Q: The target is a flagellar motor switch protein FliG C-terminal domain-containing protein from Candidatus Daviesbacteria: MKYFYSHIIEIESVLVKLDEIDLSNDQKKHLAHLVDSTIHQTVLDLILSKLSKSDRRTLVAKMKENPEDKDLMKFVKEKVENIEEEIKNTVQDLKEELHMDIREARQPAGKAHA

The starting antibody Fv, numbered sequentially along each chain, is: VH: EVKLDETGGGLVQPGRPMKLSCVASGFNFGQYTFNWVRQSPEKGLEWVAQIRSEVLRGETYYSDSVKGRFTISRDDSKSSVYLQMNNLRVEDMGIYYCTGDFFKQFYWGQGTSVTVSS VL: DVVMTQTPLSLPVSLGDQASISCRSSQSLNDTNGIRYRRWYLQKPGQSPKVLIYKASKRASGVPDRFSGSGSGTDFTLKISRVEAEDLGVYFCSQYLNGRETFGGGTKLEIK

Computed backbone of the complex, before any changes:
Amino acid sequence: MKYFYSHIIEIESVLVKLDEIDLSNDQKKHLAHLVDSTIHQTVLDLILSKLSKSDRRTLVAKMKENPEDKDLMKFVKEKVENIEEEIKNTVQDLKEELHMDIREARQPAGKAHA
Amino acid sequence: EVKLDETGGGLVQPGRPMKLSCVASGFNFGQYTFNWVRQSPEKGLEWVAQIRSEVLRGETYYSDSVKGRFTISRDDSKSSVYLQMNNLRVEDMGIYYCTGDFFKQFYWGQGTSVTVSS
Amino acid sequence: DVVMTQTPLSLPVSLGDQASISCRSSQSLNDTNGIRYRRWYLQKPGQSPKVLIYKASKRASGVPDRFSGSGSGTDFTLKISRVEAEDLGVYFCSQYLNGRETFGGGTKLEIK
Repeated sequence: MKYFYSHIIEIESVLVKLDEIDLSNDQKKHLAHLVDSTIHQTVLDLILSKLSKSDRRTLVAKMKENPEDKDLMKFVKEKVENIEEEIKNTVQDLKEELHMDIREARQPAGKAHA
Repeated sequence: EVKLDETGGGLVQPGRPMKLSCVASGFNFGQYTFNWVRQSPEKGLEWVAQIRSEVLRGETYYSDSVKGRFTISRDDSKSSVYLQMNNLRVEDMGIYYCTGDFFKQFYWGQGTSVTVSS
Repeated sequence: DVVMTQTPLSLPVSLGDQASISCRSSQSLNDTNGIRYRRWYLQKPGQSPKVLIYKASKRASGVPDRFSGSGSGTDFTLKISRVEAEDLGVYFCSQYLNGRETFGGGTKLEIK
């Protein structure tokens, strides 16, 4: 699903790494959806955390009507300094975390844990 | 918006079983690694068990003190994590917290009390 | 068996003071994955613990910049540059090593 900030983020690099896991096509589709929703939820949580209670309600209401509304980025940028850079940095940090998690899944942890 | 709600605690006699439940609301359950962590005056905070996210194939890990007696599981369709505790001992007594963490998001429930007394 | 030793057990301070809490593990972590497993928690009376610092040095959401974490190998430290009343409580460190998480015994930060 696309949102007013979708032009700032890139997720395909993580999805390519998911294809390397030995899973069924249905499992891969589920994980791809999970990665996509995770990235969007993380970005939304960041934006909402920077807004006042009233501005959160305004943003949520407008997103419910049209999540791709181009005026929403203007609204957030007026309220939060450097929000686009914070989104990019947060997504980059999250992608690094997901890459490490995927690497661990391909090379399972030692038997001492199980 | 995110909430973890533990239930199932109470009084139990040594040697008996007990099952704890943790219901998660307000987030993508499948992305989270969940833990049970217990707290007692004698031992402080003690990690008990972990079940990894779906990305990590739901792998489970246990502390040595509970291995073989406790089983952690998850049901993603019910947004729930469970701890089956068998052969409970007095040293298992404490407040049991369900925790969920992913990236910068770290959630703890309110805890459920487990009292092991004859 | 990993042992996490926190010092001091009790840390009396005046408001506005700098505070420093140490955590030492009996076993070292070998790489950046070990860093991602290091945390500091604050538990206020009647509440569950809350994460302050993760990945050894990164602040959790909503945590003021007066909190900082550092360390490597077996030693890591939480610093509070200017203690405020809301910072009082019990601080715990933790780390994962070989899938096993271990918590320190706690440090009570309290007013002199």

A: All structures and binding outcomes here come from prediction, not measurement.

Q: What does VH Val55 to Ile, in CDR-H2, do?

A: It is predicted to be beneficial, and this mutant becomes the reference. Valine rests against target Leu34, whereas isoleucine meets target Asp101 and Ile102. Its extra carbon probably helps it reach nonpolar surface there.

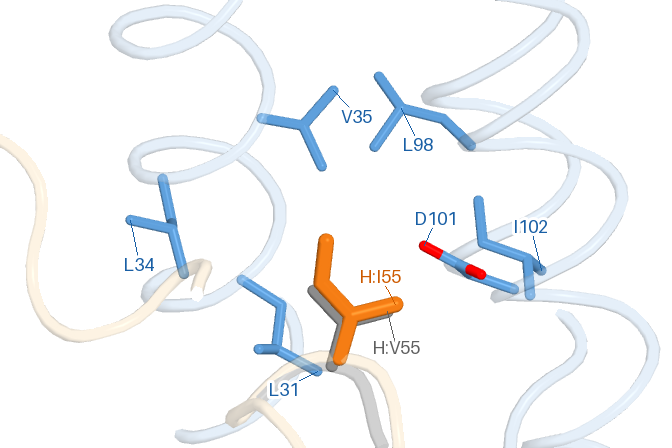
VH Val55 to Ile, with the old side chain gray, the new one orange, and target residues including Leu34, Asp101 and Ile102 blue. These views use one predicted model apiece and draw its polar contacts as dashes; the text counts only contacts that most of the models share.

Q: And VH Asn28 to Pro, in CDR-H1?

A: That ranks lower, so the reference stands. Asparagine only grazes target Ser37, Thr38 and Gln41. The mutant cannot be placed reliably, leaving the loss unexplained.

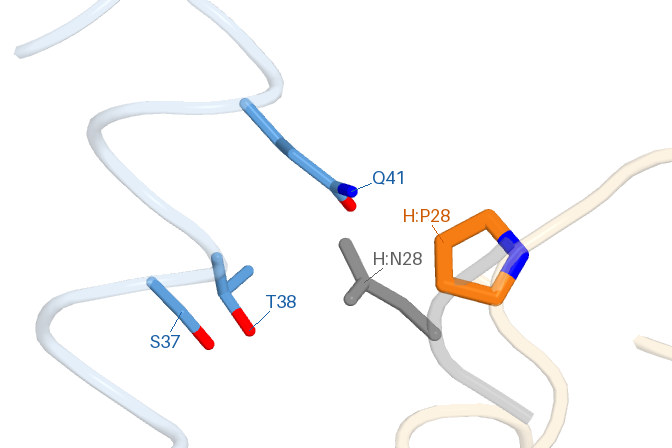
VH Asn28 to Pro, overlaid on the reference pose near target Ser37, Thr38 and Gln41.

Q: What about VH Ile55 to Val, VH Phe103 to His in CDR-H3, and VL Lys55 to Tyr in CDR-L2?

A: Together they rank far lower. The reference uses VH Phe103 against target Asp93, Leu94 and Glu97, and VL Lys55 in a salt bridge to that glutamate. A more polar ring, a lost charge or the reversion could each contribute, but the new pose is uncertain.

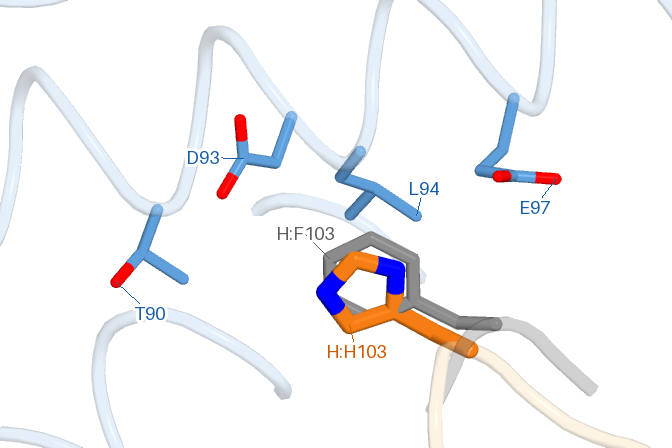
VH Phe103 to His, overlaid on the reference pose near target Asp93, Leu94 and Glu97.

Q: How do VH Asn28 to Ile, Leu56 to Glu and Phe103 to Trp fare?

A: They are predicted to be strongly deleterious, with no dependable pose. VH Leu56 in CDR-H2 lies against target Asp101, Glu104 and Ala105, where glutamate might be repelled. Tryptophan might also crowd its site.

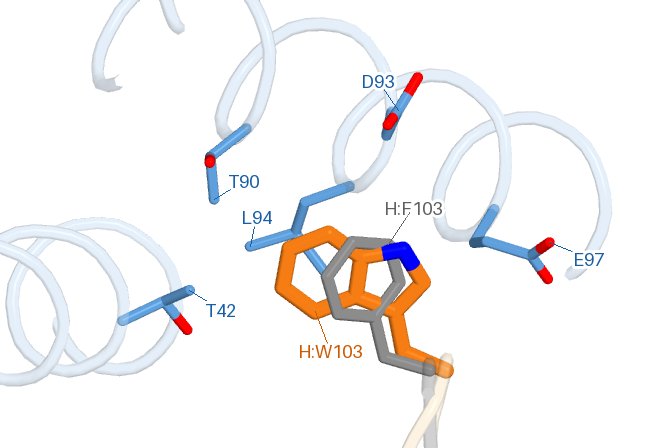
VH Phe103 to Trp, overlaid on the reference pose near target Thr42, Leu94 and Glu97.

Q: And VH Gly30 to Lys, Arg52 to Tyr and Phe103 to Asp?

A: This mutant ranks far lower, and its placement is unresolved. Tyrosine cannot keep the salt bridge from VH Arg52 to target Glu104, aspartate would face target Asp93 and Glu97, and lysine adds charge near target Leu34. Any of these could matter.

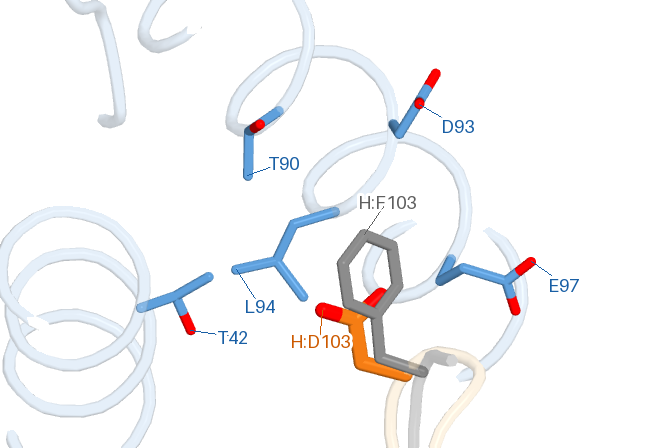
VH Phe103 to Asp, overlaid on the reference pose near target Asp93, Leu94 and Glu97.

Q: What does VH Phe103 to Leu do alone?

A: It is predicted to be strongly deleterious. No trustworthy pose emerges, but hydrophobicity alone seems insufficient to replace the ring against target Asp93, Leu94 and Glu97.

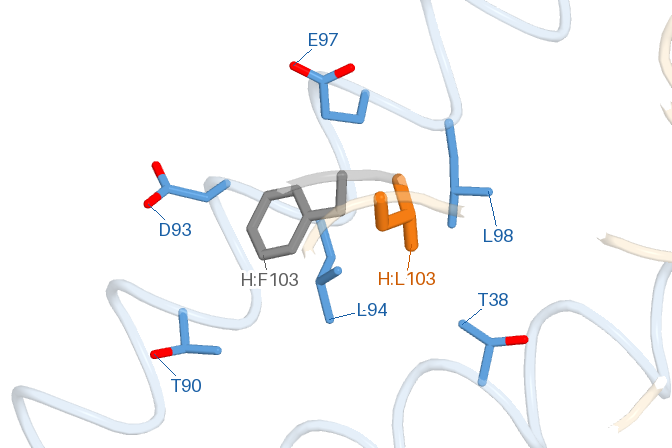
VH Phe103 to Leu beside target Asp93, Leu94 and Glu97.

Q: And next door, VH Phe102 to Leu?

A: It ranks far lower. Phenylalanine sits against target Thr38 and Leu94, and the smaller, branched leucine may fill that space poorly, though its own contacts are uncertain.

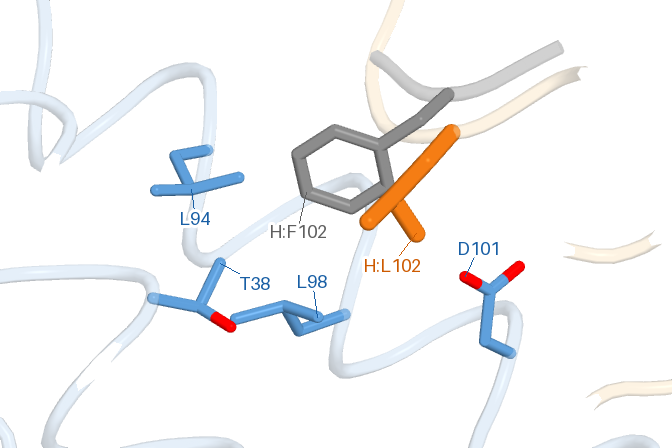
VH Phe102 to Leu, overlaid on the reference pose near target Thr38, Leu94 and Leu98.

Q: What about VH Asn28 to Pro and Glu54 to Ile, with VL Asn33 to Glu?

A: The combination ranks higher, and all three enter the reference. Proline nestles against target Thr38 and Gln41. Isoleucine meets target Leu31, replacing glutamate's hydrogen bond to target His30 and contact with Leu34. VL Glu33 has no lasting partner, and VH Gln31 loses its hydrogen bond to target Thr38. Since proline alone ranks lower, the gain apparently needs at least one companion.

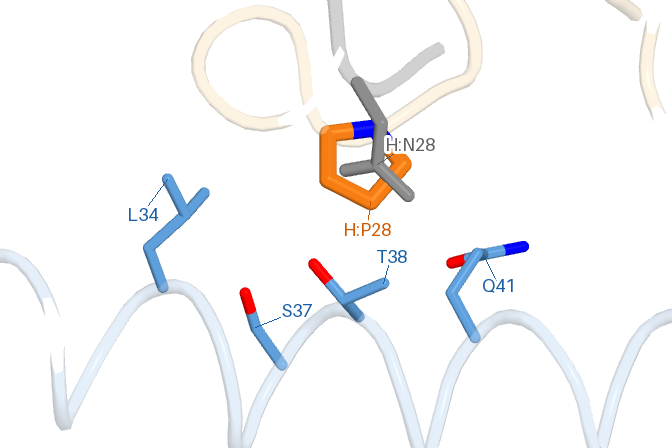
VH Asn28 to Pro beside target Ser37, Thr38 and Gln41.

Q: How about VH Leu56 to Phe and Glu59 to Leu, with VL Arg36 to Thr?

A: They are predicted to be strongly deleterious, without a reliable pose. In CDR-L1, VL Arg36 pairs with target Glu97 and leans on Met100, and short, neutral threonine cannot supply that salt bridge. The VH mutations may also disturb packing at target Glu104, Ala105 and Ala109.

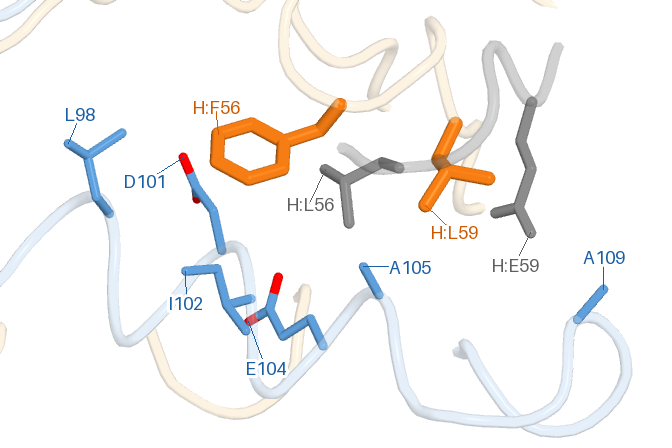
VH Leu56 to Phe and Glu59 to Leu beside target Glu104, Ala105 and Ala109.

Q: What does VH Phe103 to Ala do?

A: It ranks lower. The ring spans target Thr42, Thr90, Asp93, Leu94 and Glu97, while alanine keeps only Glu97, and VH Phe102 loses target Leu94. A new hydrogen bond from VH Glu59 to the backbone of target Gly110 apparently cannot compensate.

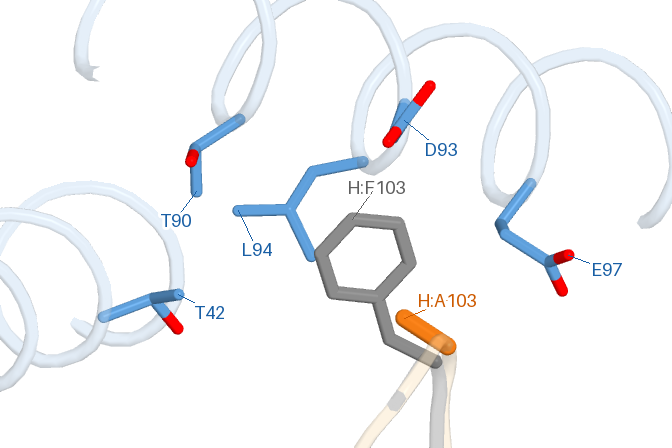
VH Phe103 to Ala beside target Thr42, Thr90, Asp93, Leu94 and Glu97.

Q: And VH Phe102 to Leu on this reference?

A: Again it ranks far lower, with its placement uncertain. Here the ring touches target Thr38, Leu94 and Leu98, suggesting that this largely nonpolar patch suits a broad aromatic face.

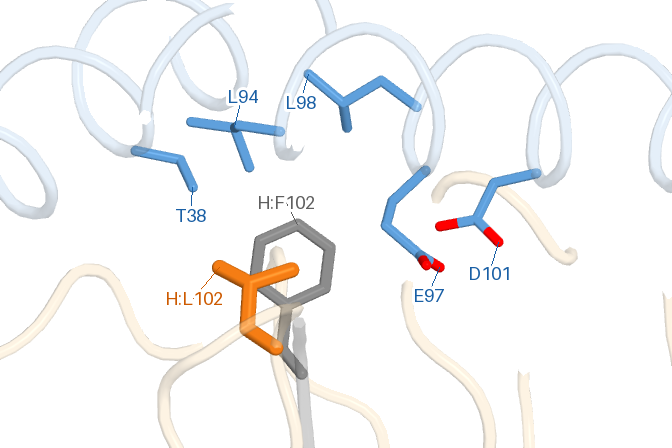
VH Phe102 to Leu beside target Thr38, Leu94 and Leu98.

Q: What about VH Gly30 to Ala and Arg57 to Tyr, with VL Arg36 to Lys?

A: The set is predicted to be deleterious. Tyrosine trades a hydrogen bond to the backbone of target Ala105 for packing against target Leu23 and Leu31. Lysine retains target Met100 but loses the Glu97 salt bridge. The binder shifts, and although VL Glu33 pairs with target Arg103, CDR-H1 loses contacts at target Leu34, Thr38 and Gln41.

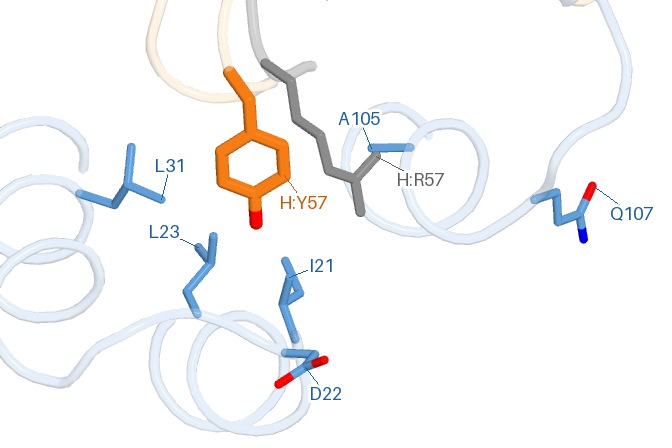
VH Arg57 to Tyr beside target Leu23, Leu31 and Ala105.

Q: And VH Gln31 to Leu, in CDR-H1?

A: This ranks higher and becomes the reference. Leucine keeps the contacts with target Leu34 and Thr38 and adds Val35, although VH Ile54 loses target Leu31. A nonpolar side chain plausibly suits this helix face better than an amide.

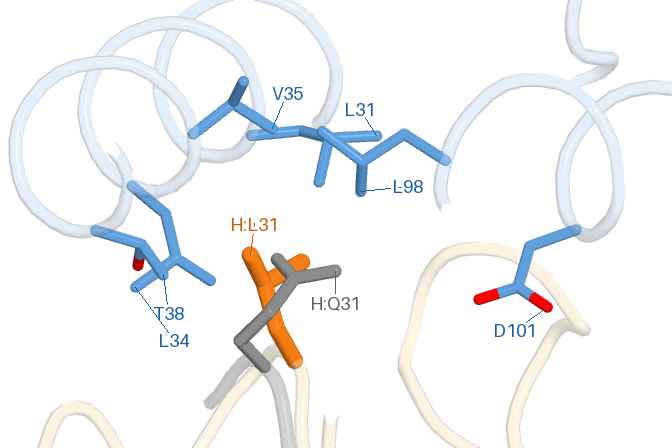
VH Gln31 to Leu beside target Leu34, Val35 and Thr38.

Q: What does VL Ala60 to Ile, in CDR-L2, do?

A: It is predicted to be strongly deleterious. The pose moves, but neither side chain consistently touches the target, so direct contacts do not explain the result.

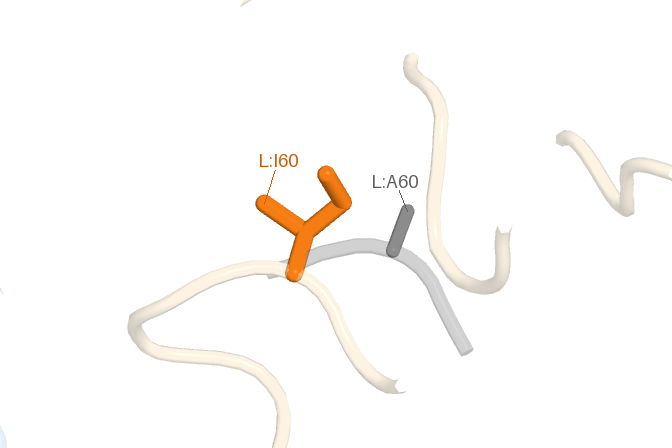
VL Ala60 to Ile, with no target residue close enough to draw.

Q: How do VH Asp101 to Glu, Phe103 to Ala and Lys104 to Phe fare, all in CDR-H3?

A: They rank far higher and join the reference. VH Ala103 touches target Leu94 and Glu97, VH Phe104 settles against target Asp93, which lysine only brushes, and VH Glu101 has no persistent contact. VH Arg52 gains a salt bridge to target Asp101, while VL Lys55 loses its bridge to target Glu97. The new ring may offset removal of the old one, but no mutation can be credited individually.

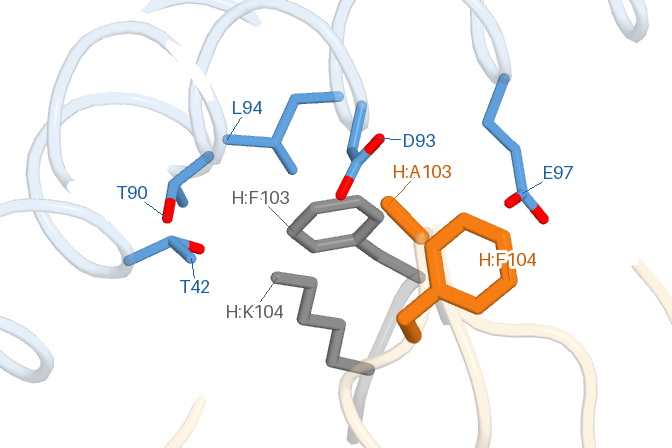
VH Phe103 to Ala and Lys104 to Phe beside target Asp93, Leu94 and Glu97.

Q: And VH Leu31 to Phe, Ser53 to Arg and Phe102 to Ile?

A: This mutant ranks far lower and has no credible pose. Phenylalanine may crowd target Leu34, Val35 and Thr38, while isoleucine removes the ring against target Leu94 and Leu98. Arginine adds bulk where serine has no regular target partner.

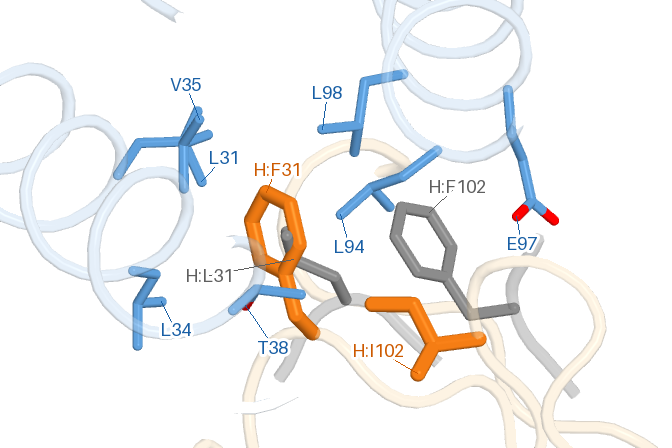
VH Leu31 to Phe and Phe102 to Ile beside target Leu34, Thr38, Leu94 and Leu98.

Q: What about VH Gly26 to Val, Leu56 to Val and Glu59 to Leu?

A: They are predicted to be strongly deleterious. VH Val56 keeps leucine's partners and VH Leu59 reaches target Ala112. However, VH Pro28 loses target Thr38 and Gln41, and VH Leu31 also loses that threonine. Replacing the flexible glycine may reshape CDR-H1, though its effect is not isolated.

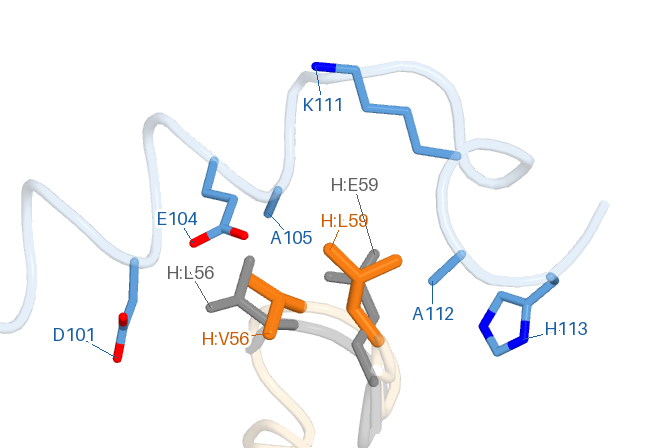
VH Leu56 to Val and Glu59 to Leu beside target Asp101, Glu104, Ala105 and Ala112.

Q: Which design ranks highest overall?

A: The one carrying VH Pro28, Leu31, Ile54, Ile55, Glu101, Ala103 and Phe104 with VL Glu33, which ranks far above the start: VH: EVKLDETGGGLVQPGRPMKLSCVASGFPFGLYTFNWVRQSPEKGLEWVAQIRSIILRGETYYSDSVKGRFTISRDDSKSSVYLQMNNLRVEDMGIYYCTGEFAFQFYWGQGTSVTVSS VL: DVVMTQTPLSLPVSLGDQASISCRSSQSLNDTEGIRYRRWYLQKPGQSPKVLIYKASKRASGVPDRFSGSGSGTDFTLKISRVEAEDLGVYFCSQYLNGRETFGGGTKLEIK

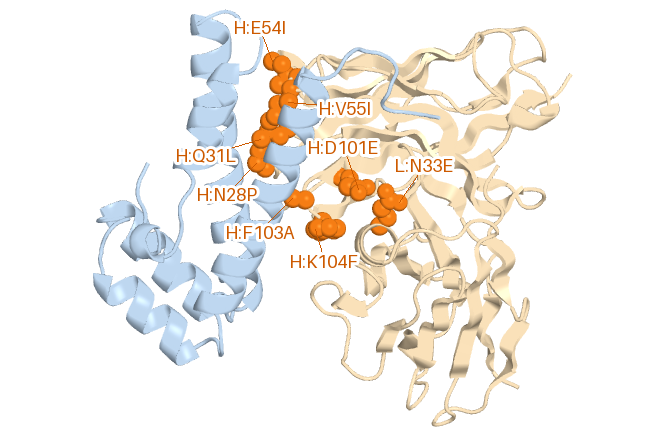
The final complex, with the target pale blue, the binder pale orange and side chains that differ from the start as orange spheres.

Q: What does this target want from a binder?

A: The predictions favor nonpolar packing along its helices: VH Leu31 against target Leu34, Val35 and Thr38, VH Ile55 against target Leu31 and Ile102, and the VH Phe102 ring against target Thr38, Leu94 and Leu98. VH Leu56 extends that surface to target Ala105.

They also favor keeping positive charges opposite the acidic residues, though none is tested alone. In the final model, VH Arg52 pairs with target Asp101 and Glu104, VL Arg36 with target Glu96 and Glu97, and VL Lys55 with target Asp93.

They disfavor an aliphatic replacement for VH Phe102, isoleucine at VL position 60 and, less certainly, acidic side chains facing the acidic helix. VH Pro28 and Ala103 are favored only alongside their companion mutations, as each ranks lower when introduced alone.